Interviewer: The target is hydroxymyristoyl-ACP dehydratase from Streptomyces: MSAASPLGATELIRSGPSGAATAFDVPDDDPSIAGHYPGFNLMPGVYLVEAVDRTVRQWAGPGNEVELAALDRCRFHSPVHPGERVFADVSVERSASGLLCSAAVVTNRGRVADIRLRYRRKESP

The starting antibody Fv, with its heavy chain (HC) and light chain (LC) each numbered sequentially, is: VH: QVQLQQSGPELVKPGASVKMSCKASGYTFTDALIGWVKQRTGQGLEWIGEINPFNGGIYYNEKFKDKATLTADKSSNTAYMQLSSLTSEDSAVYFCARVSYPPPFSMDYWGQGTTVTVSS VL: DIELTQSPASLSASVGETVTITCRASGNVVEYLAWYQQKQGKSPQLLVYKASNLADGVPSRFSGSGSGTQYSLKINSLQPEDFGSYYCQHVFHSLPLTFGGGTKLEIK

This is the structural model for those sequences.
């Protein structure tokens, strides 16, 4: 199977020195979701983690690549349906070993997840 | 102390352009966004847009996309807004404000405003 | 676009009274809502961020609350310096980041 994600392209809403906000469209009728994930008419929670990870990487930018080291917390409050728009509000805290990233994931129905990721910096040549 | 110092008042003729400045001090300029807000006399606040001085990203209110041009100069810690094709509807006070990430996305420090008067 | 409707548009009150100003959003703003105070002839100042958190230096007689589409700013025991205009703004997930129409608080 290809590595196609049900999340649309990362739309950067705002970026600052300690975080970023992004949006992702979830297709209303996506045969690739049905074909790749049979039996699901809901977006799996792993793709909310992917949304946050994309946001951190967008925030970090070229030349500041990071490596995901741990998923410290993952709390899902409600499912996301096809056709919804998903927003990620990511806050970044620098530590001695890398980055601690706390995220709220929301839709127009409210908060759908809280996610905490830990990263280390990727070494450059 | 965080401060945003805006350029002085402008009296301009219809059809002209004006470029105003917002000089930031008391924090690292590339650590926050600069937002711009319009207020006509006796009226409320309108969000014009904002600029990220770190990467040059700009986010406009569609209403102002053909009116306002936002820029930033990292070397002088200064954000700019240019208004083009001025009409009497553009007579207003224009504020710049810092947008911070914590607290997320709120305009926590404001400049004193630049008054633009478009005379016929 | 998300529209914010503030109520009331204006209000007269005496020093020592308690007032409540409301902000209703046309869509869920998920507590990404700020409150600003603007005194006559001055720049706005942040009072409340993320619906309920007081900005630094704001007196505890101010409080924000709400969720979903309904938000409030409460001012207990009004002081002379509290008279002016108040604005809500949604601040996150839908551009443009609109302000409410404002509430003018006048001394009775």

Designer: Every structure and every shift in binding here is computed, not measured.

Interviewer: The first step changes V to L at HC position 99 and L to R at LC position 97. Both original residues graze the target's R14. What happens?

Designer: Predicted affinity is far lower, and no reliable binding pose emerges. A new arginine beside R14 may be repelled, though either replacement could be responsible.

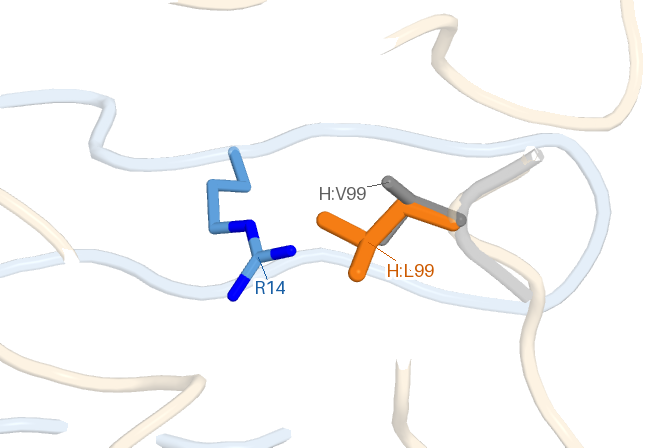
V to L at HC position 99, overlaid on the earlier pose near R14, with the old side chain gray, the new orange and the target blue. Throughout, dashed lines are the polar contacts of just the one model drawn; the text goes by what most predictions agree on, which may be fewer bonds.

Interviewer: Next come N to L at HC position 52, V to E at LC position 30 and H to L at LC position 93. N52 hydrogen-bonds to the target's S15 backbone, V30 contacts V106 and G110, and H93 rests against F87.

Designer: Again predicted affinity is much lower, with no dependable pose. Removing a hydrogen-bonding group and placing a charge against a nonpolar patch are both plausible costs.

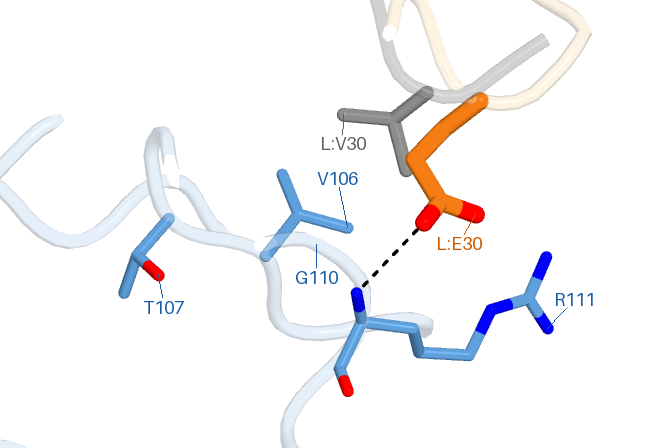
V to E at LC position 30, with target V106, T107, G110 and R111.

Interviewer: What about D to K at HC position 31, which touches the target's P17, plus L to N at LC position 97, near R14?

Designer: These give far lower predicted affinity. The complex is too uncertain for contacts to explain why.

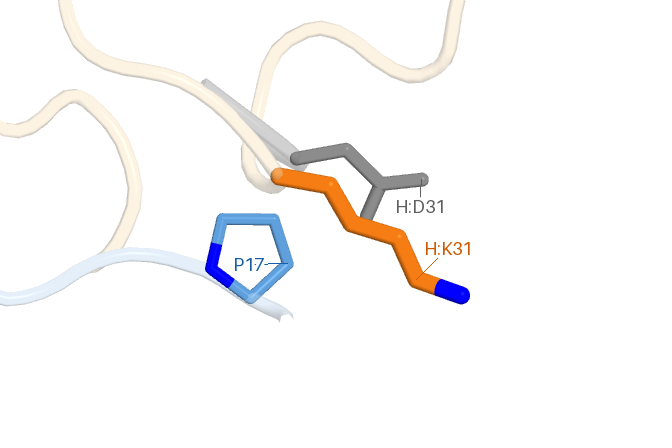
D to K at HC position 31, overlaid on the earlier pose beside target P17.

Interviewer: In the third HC binding loop, take Y to F at position 101, P to I at position 104 and F to W at position 105. Y101 lies against target G19 and A20, and P104 has no lasting contact. F105 touches R14, A21 and D89, with a backbone hydrogen bond to R14.

Designer: Predicted affinity is higher, making this the best design so far. W105 covers R14, A20 and A21 and hydrogen-bonds to D89, F101 moves to S18, and I104 stays clear of the target. Tryptophan's broad ring and NH donor may suit this spot, but the three replacements share the credit.

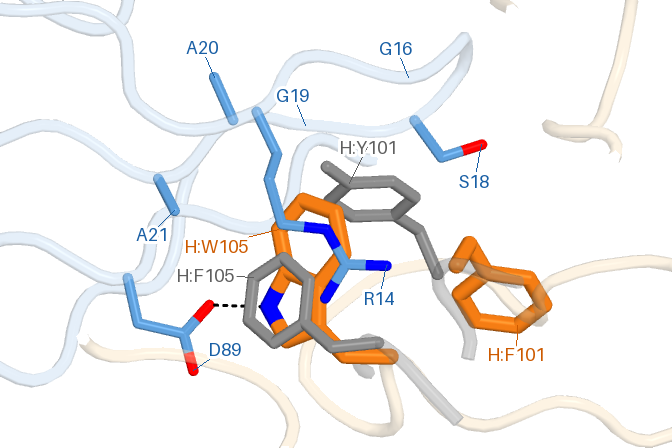
Y to F at HC position 101 and F to W at HC position 105, with target R14, S18, A20, A21 and D89.

Interviewer: From there, consider L to N at HC position 33, W to N at HC position 105 and Y to S at LC position 32. L33 now touches target G16, W105 has the contacts just described, and Y32 contacts and hydrogen-bonds to D89.

Designer: The set carries forward, with higher predicted affinity. N33 hydrogen-bonds to the S15 backbone, N105 retains only the D89 bond, and S32 has no steady contact. The new backbone bond may outweigh the lost packing.

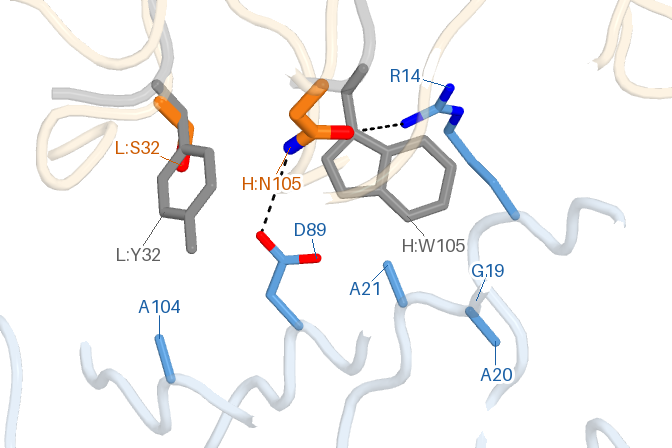
W to N at HC position 105 and Y to S at LC position 32, with target R14, A20, A21 and D89.

Interviewer: And F to Y at HC position 101 alone? F101 now spans target R14, S15, G16, G19 and A20.

Designer: Predicted affinity is essentially unchanged, so F101 stays. Tyrosine bonds to the A21 backbone but leaves S15 and G16, perhaps an even trade.

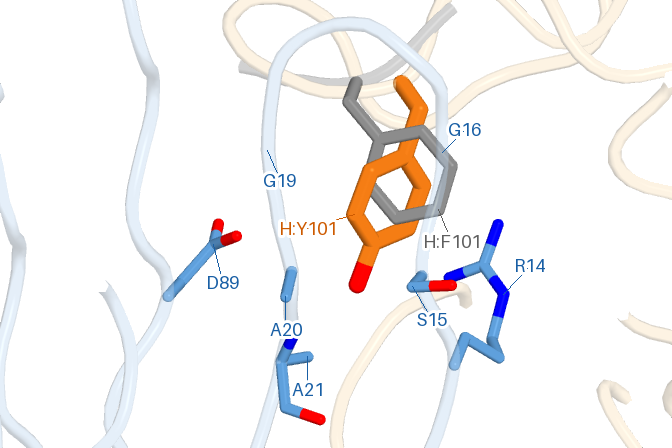
F to Y at HC position 101, with target R14, S15, G16, G19, A20 and A21.

Interviewer: Suppose we change N to Q at HC position 33 and Y to Q at HC position 59. Both currently hydrogen-bond to the target's S15 backbone, and Y59 also leans on R14 and S15.

Designer: That leaves predicted affinity much lower. Q33 touches R14, Q59 only brushes I13, and both S15 bonds disappear. Polar groups apparently need the appropriate reach to meet this backbone.

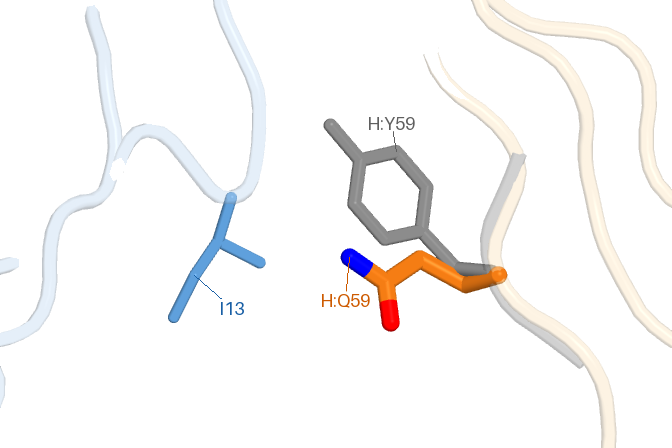
Y to Q at HC position 59, with the old binder overlaid on the new pose near target I13.

Interviewer: What does N to W at HC position 105 do, given that N105 just hydrogen-bonds to target D89?

Designer: It yields higher predicted affinity and is kept. W105 preserves that bond while covering R14, S15, G19 and A20, as HC F101 withdraws from R14, S15 and G16. Broader packing probably explains the gain, and the earlier asparagine was likely carried by its companion replacements.

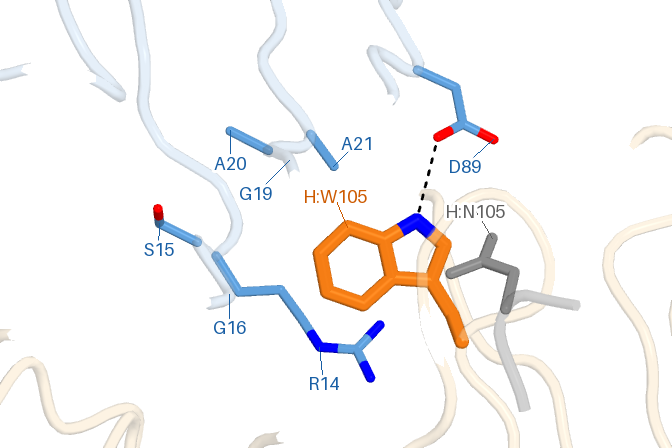
N to W at HC position 105, with target R14, S15, G19, A20 and D89.

Interviewer: Now take P to S at HC position 103, V to L at LC position 91 and L to R at LC position 97. P103 skims target D89 and S91, V91's backbone hydrogen-bonds to R14, and L97 sits against R14.

Designer: Predicted affinity is far lower, without a credible pose. Charge repulsion, crowding around R14 or a looser loop could each contribute.

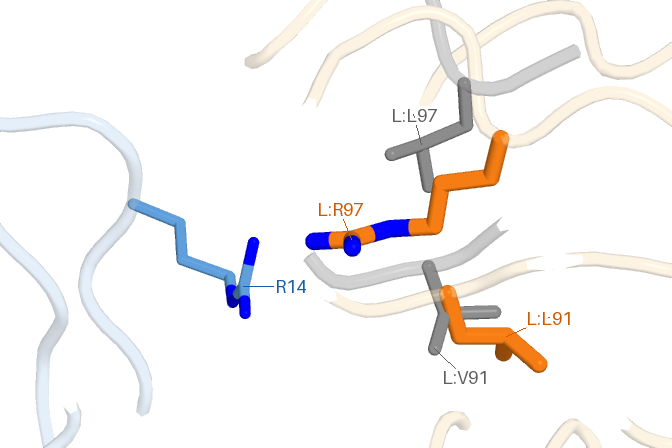
L to R at LC position 97 and V to L at LC position 91, with target R14.

Interviewer: How about Y to R at HC position 59 with F to Y at HC position 101? Y59 contacts target R14 and S15, bonding to the S15 backbone, while F101 now just grazes S18.

Designer: This becomes the best design so far, as predicted affinity is higher. R59 hydrogen-bonds to the backbones of L12 and I13 and lies against L12. Y101 still only grazes S18. Arginine's long reach to backbone carbonyls is the likelier cause, although it isn't tested alone.

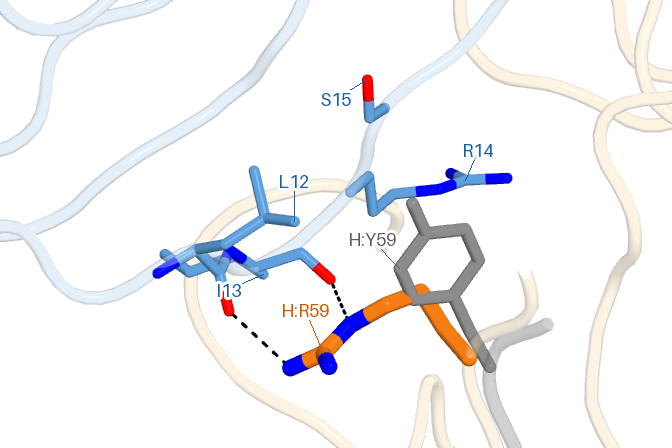
Y to R at HC position 59, with target L12, I13, R14 and S15.

Interviewer: Another step changes N to I at HC position 52, P to G at HC position 102 and L to P at LC position 97. N52 meets target G16 and P17, P102 meets S18, G19 and S91, and L97 meets R14.

Designer: Much lower predicted affinity follows, and the pose is unresolved. Removing one proline and adding another may distort the binding loops.

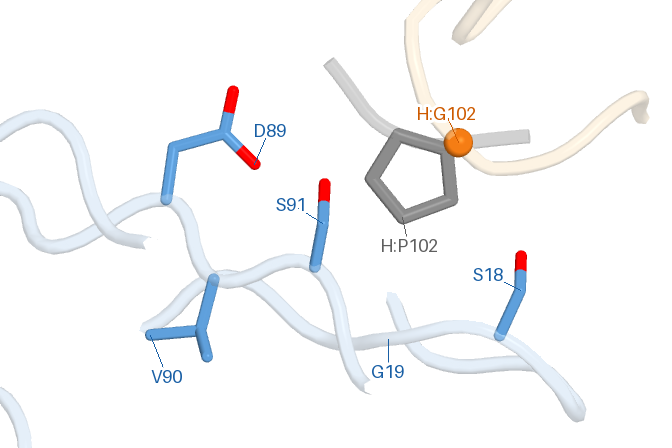
P to G at HC position 102, with target S18, G19 and S91.

Interviewer: And N to D at HC position 52 by itself, against target G16 and P17?

Designer: Predicted affinity holds about level, and N52 remains. Aspartate makes the same contacts, suggesting that shape matters more than charge here.

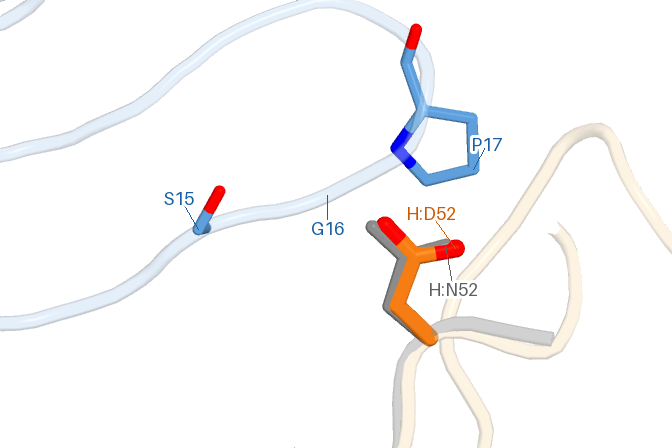
N to D at HC position 52, with target S15, G16 and P17.

Interviewer: Consider P to Y at HC position 103, W to Y at HC position 105 and N to Y at LC position 28. P103 skims target D89 and S91. W105 bonds to R14 and D89 and covers R14, S15 and G19 through A21. N28 touches N108 and bonds to its backbone.

Designer: Together they make predicted affinity far lower. Y103 adds no firm contact, Y105 keeps the hydrogen bonds but loses the packing, and Y28 touches N108 and G110 without the backbone bond. Either loss could matter.

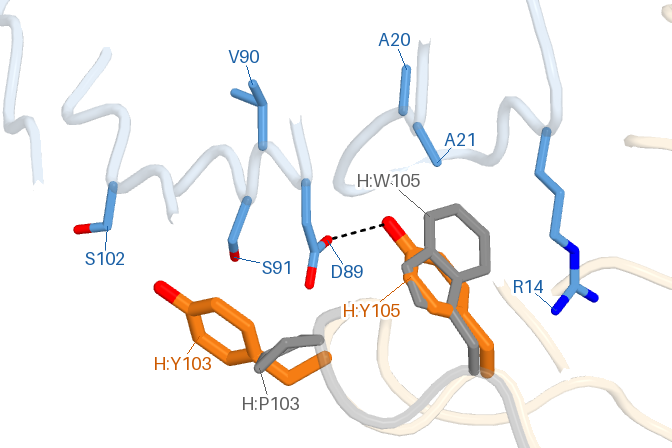
W to Y at HC position 105 and P to Y at HC position 103, with target R14, A20, A21, D89 and S91.

Interviewer: What of V to L at HC position 99, F to W at LC position 92 and L to F at LC position 97? V99 grazes target R14, L97 rests on it, and F92 covers A21, F87, A88 and D89.

Designer: Predicted affinity is lower. L99 still grazes R14, F97 touches I13 and R14, and W92 contacts D89 and V106, leaving A21, F87 and A88. HC W105 loses its R14 bond and A21 contact, so the extra bulk may disturb it.

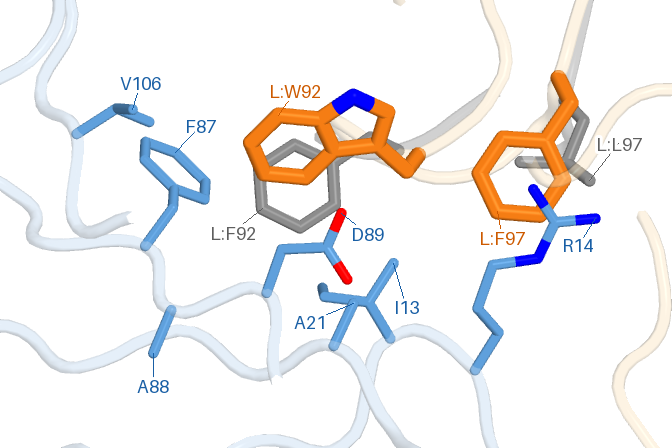
F to W at LC position 92 and L to F at LC position 97, with target I13, R14, A21, F87, D89 and V106.

Interviewer: What if W to Y at HC position 105 comes alone, where tryptophan bridges the target's R14 to A21 stretch and D89?

Designer: That alone makes predicted affinity far lower. Tyrosine keeps the hydrogen bonds and touches R14, A21 and D89, but loses S15, G19 and A20. Its smaller ring seemingly cannot cover that turn.

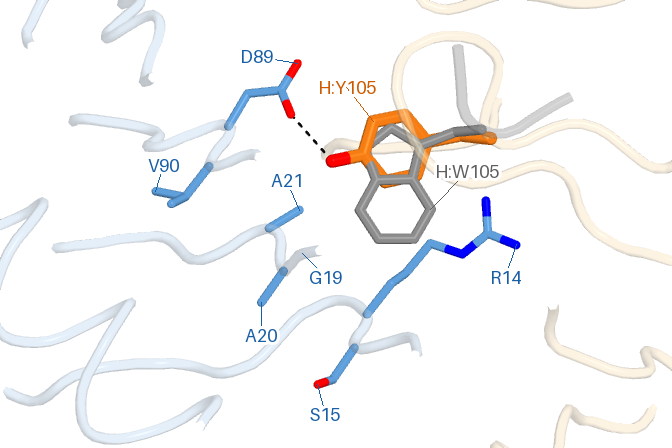
W to Y at HC position 105, with target R14, S15, G19, A20, A21 and D89.

Interviewer: Then take F to R at HC position 54, W to F at HC position 105 and L to I at LC position 97. F54 lies on target P17, W105 forms that same bridge, and L97 contacts R14.

Designer: The result is much lower predicted affinity and a shifted pose. R54 only brushes target S15 and W59, F105 grazes R14 and D89, and I97 grazes R14. Phenylalanine's side chain cannot hydrogen-bond to D89, and losing the ring against P17 may add to the cost.

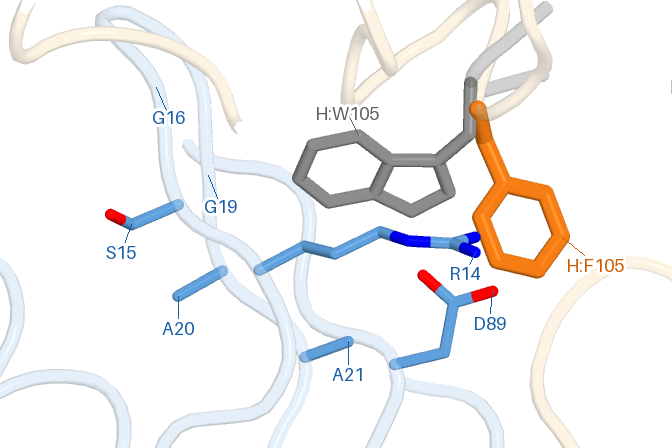
W to F at HC position 105, with target R14, S15, G19, A20, A21 and D89.

Interviewer: Which design is best overall?

Designer: The one from the step introducing HC R59, with far higher predicted affinity than the start. It carries HC N33, R59, I104 and W105 plus LC S32, and HC position 101 is back to tyrosine: VH: QVQLQQSGPELVKPGASVKMSCKASGYTFTDANIGWVKQRTGQGLEWIGEINPFNGGIRYNEKFKDKATLTADKSSNTAYMQLSSLTSEDSAVYFCARVSYPPIWSMDYWGQGTTVTVSS VL: DIELTQSPASLSASVGETVTITCRASGNVVESLAWYQQKQGKSPQLLVYKASNLADGVPSRFSGSGSGTQYSLKINSLQPEDFGSYYCQHVFHSLPLTFGGGTKLEIK

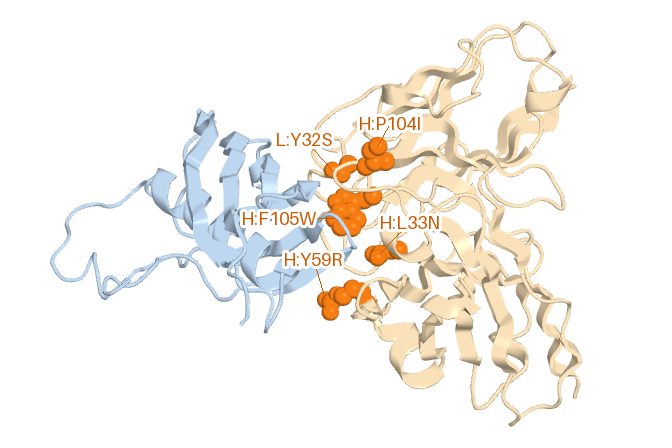
The final complex, with the target pale blue, the binder pale orange and side chains differing from the start as orange spheres.

Interviewer: So what does this target want from a binder?

Designer: The predictions most clearly favor tryptophan at HC position 105, covering the target's small turn residues while hydrogen-bonding to D89. They also favor donors that reach exposed target backbone: HC N33 to S15, HC R59 to L12 and I13, and LC N28 to N108. Target R14 is held by a salt bridge from HC E50, backbone bonds from HC W105 and LC V91, and packing from LC L97. Nonpolar HC F54 and P102 and LC V30 and F92 fill out the interface.

HC position 52 accepts asparagine or aspartate, and HC position 101 phenylalanine or tyrosine. The predictions discourage smaller side chains at HC position 105. They also argue against positive charge or extra bulk beside R14, and against replacing LC L97, though that evidence comes only from combined replacements.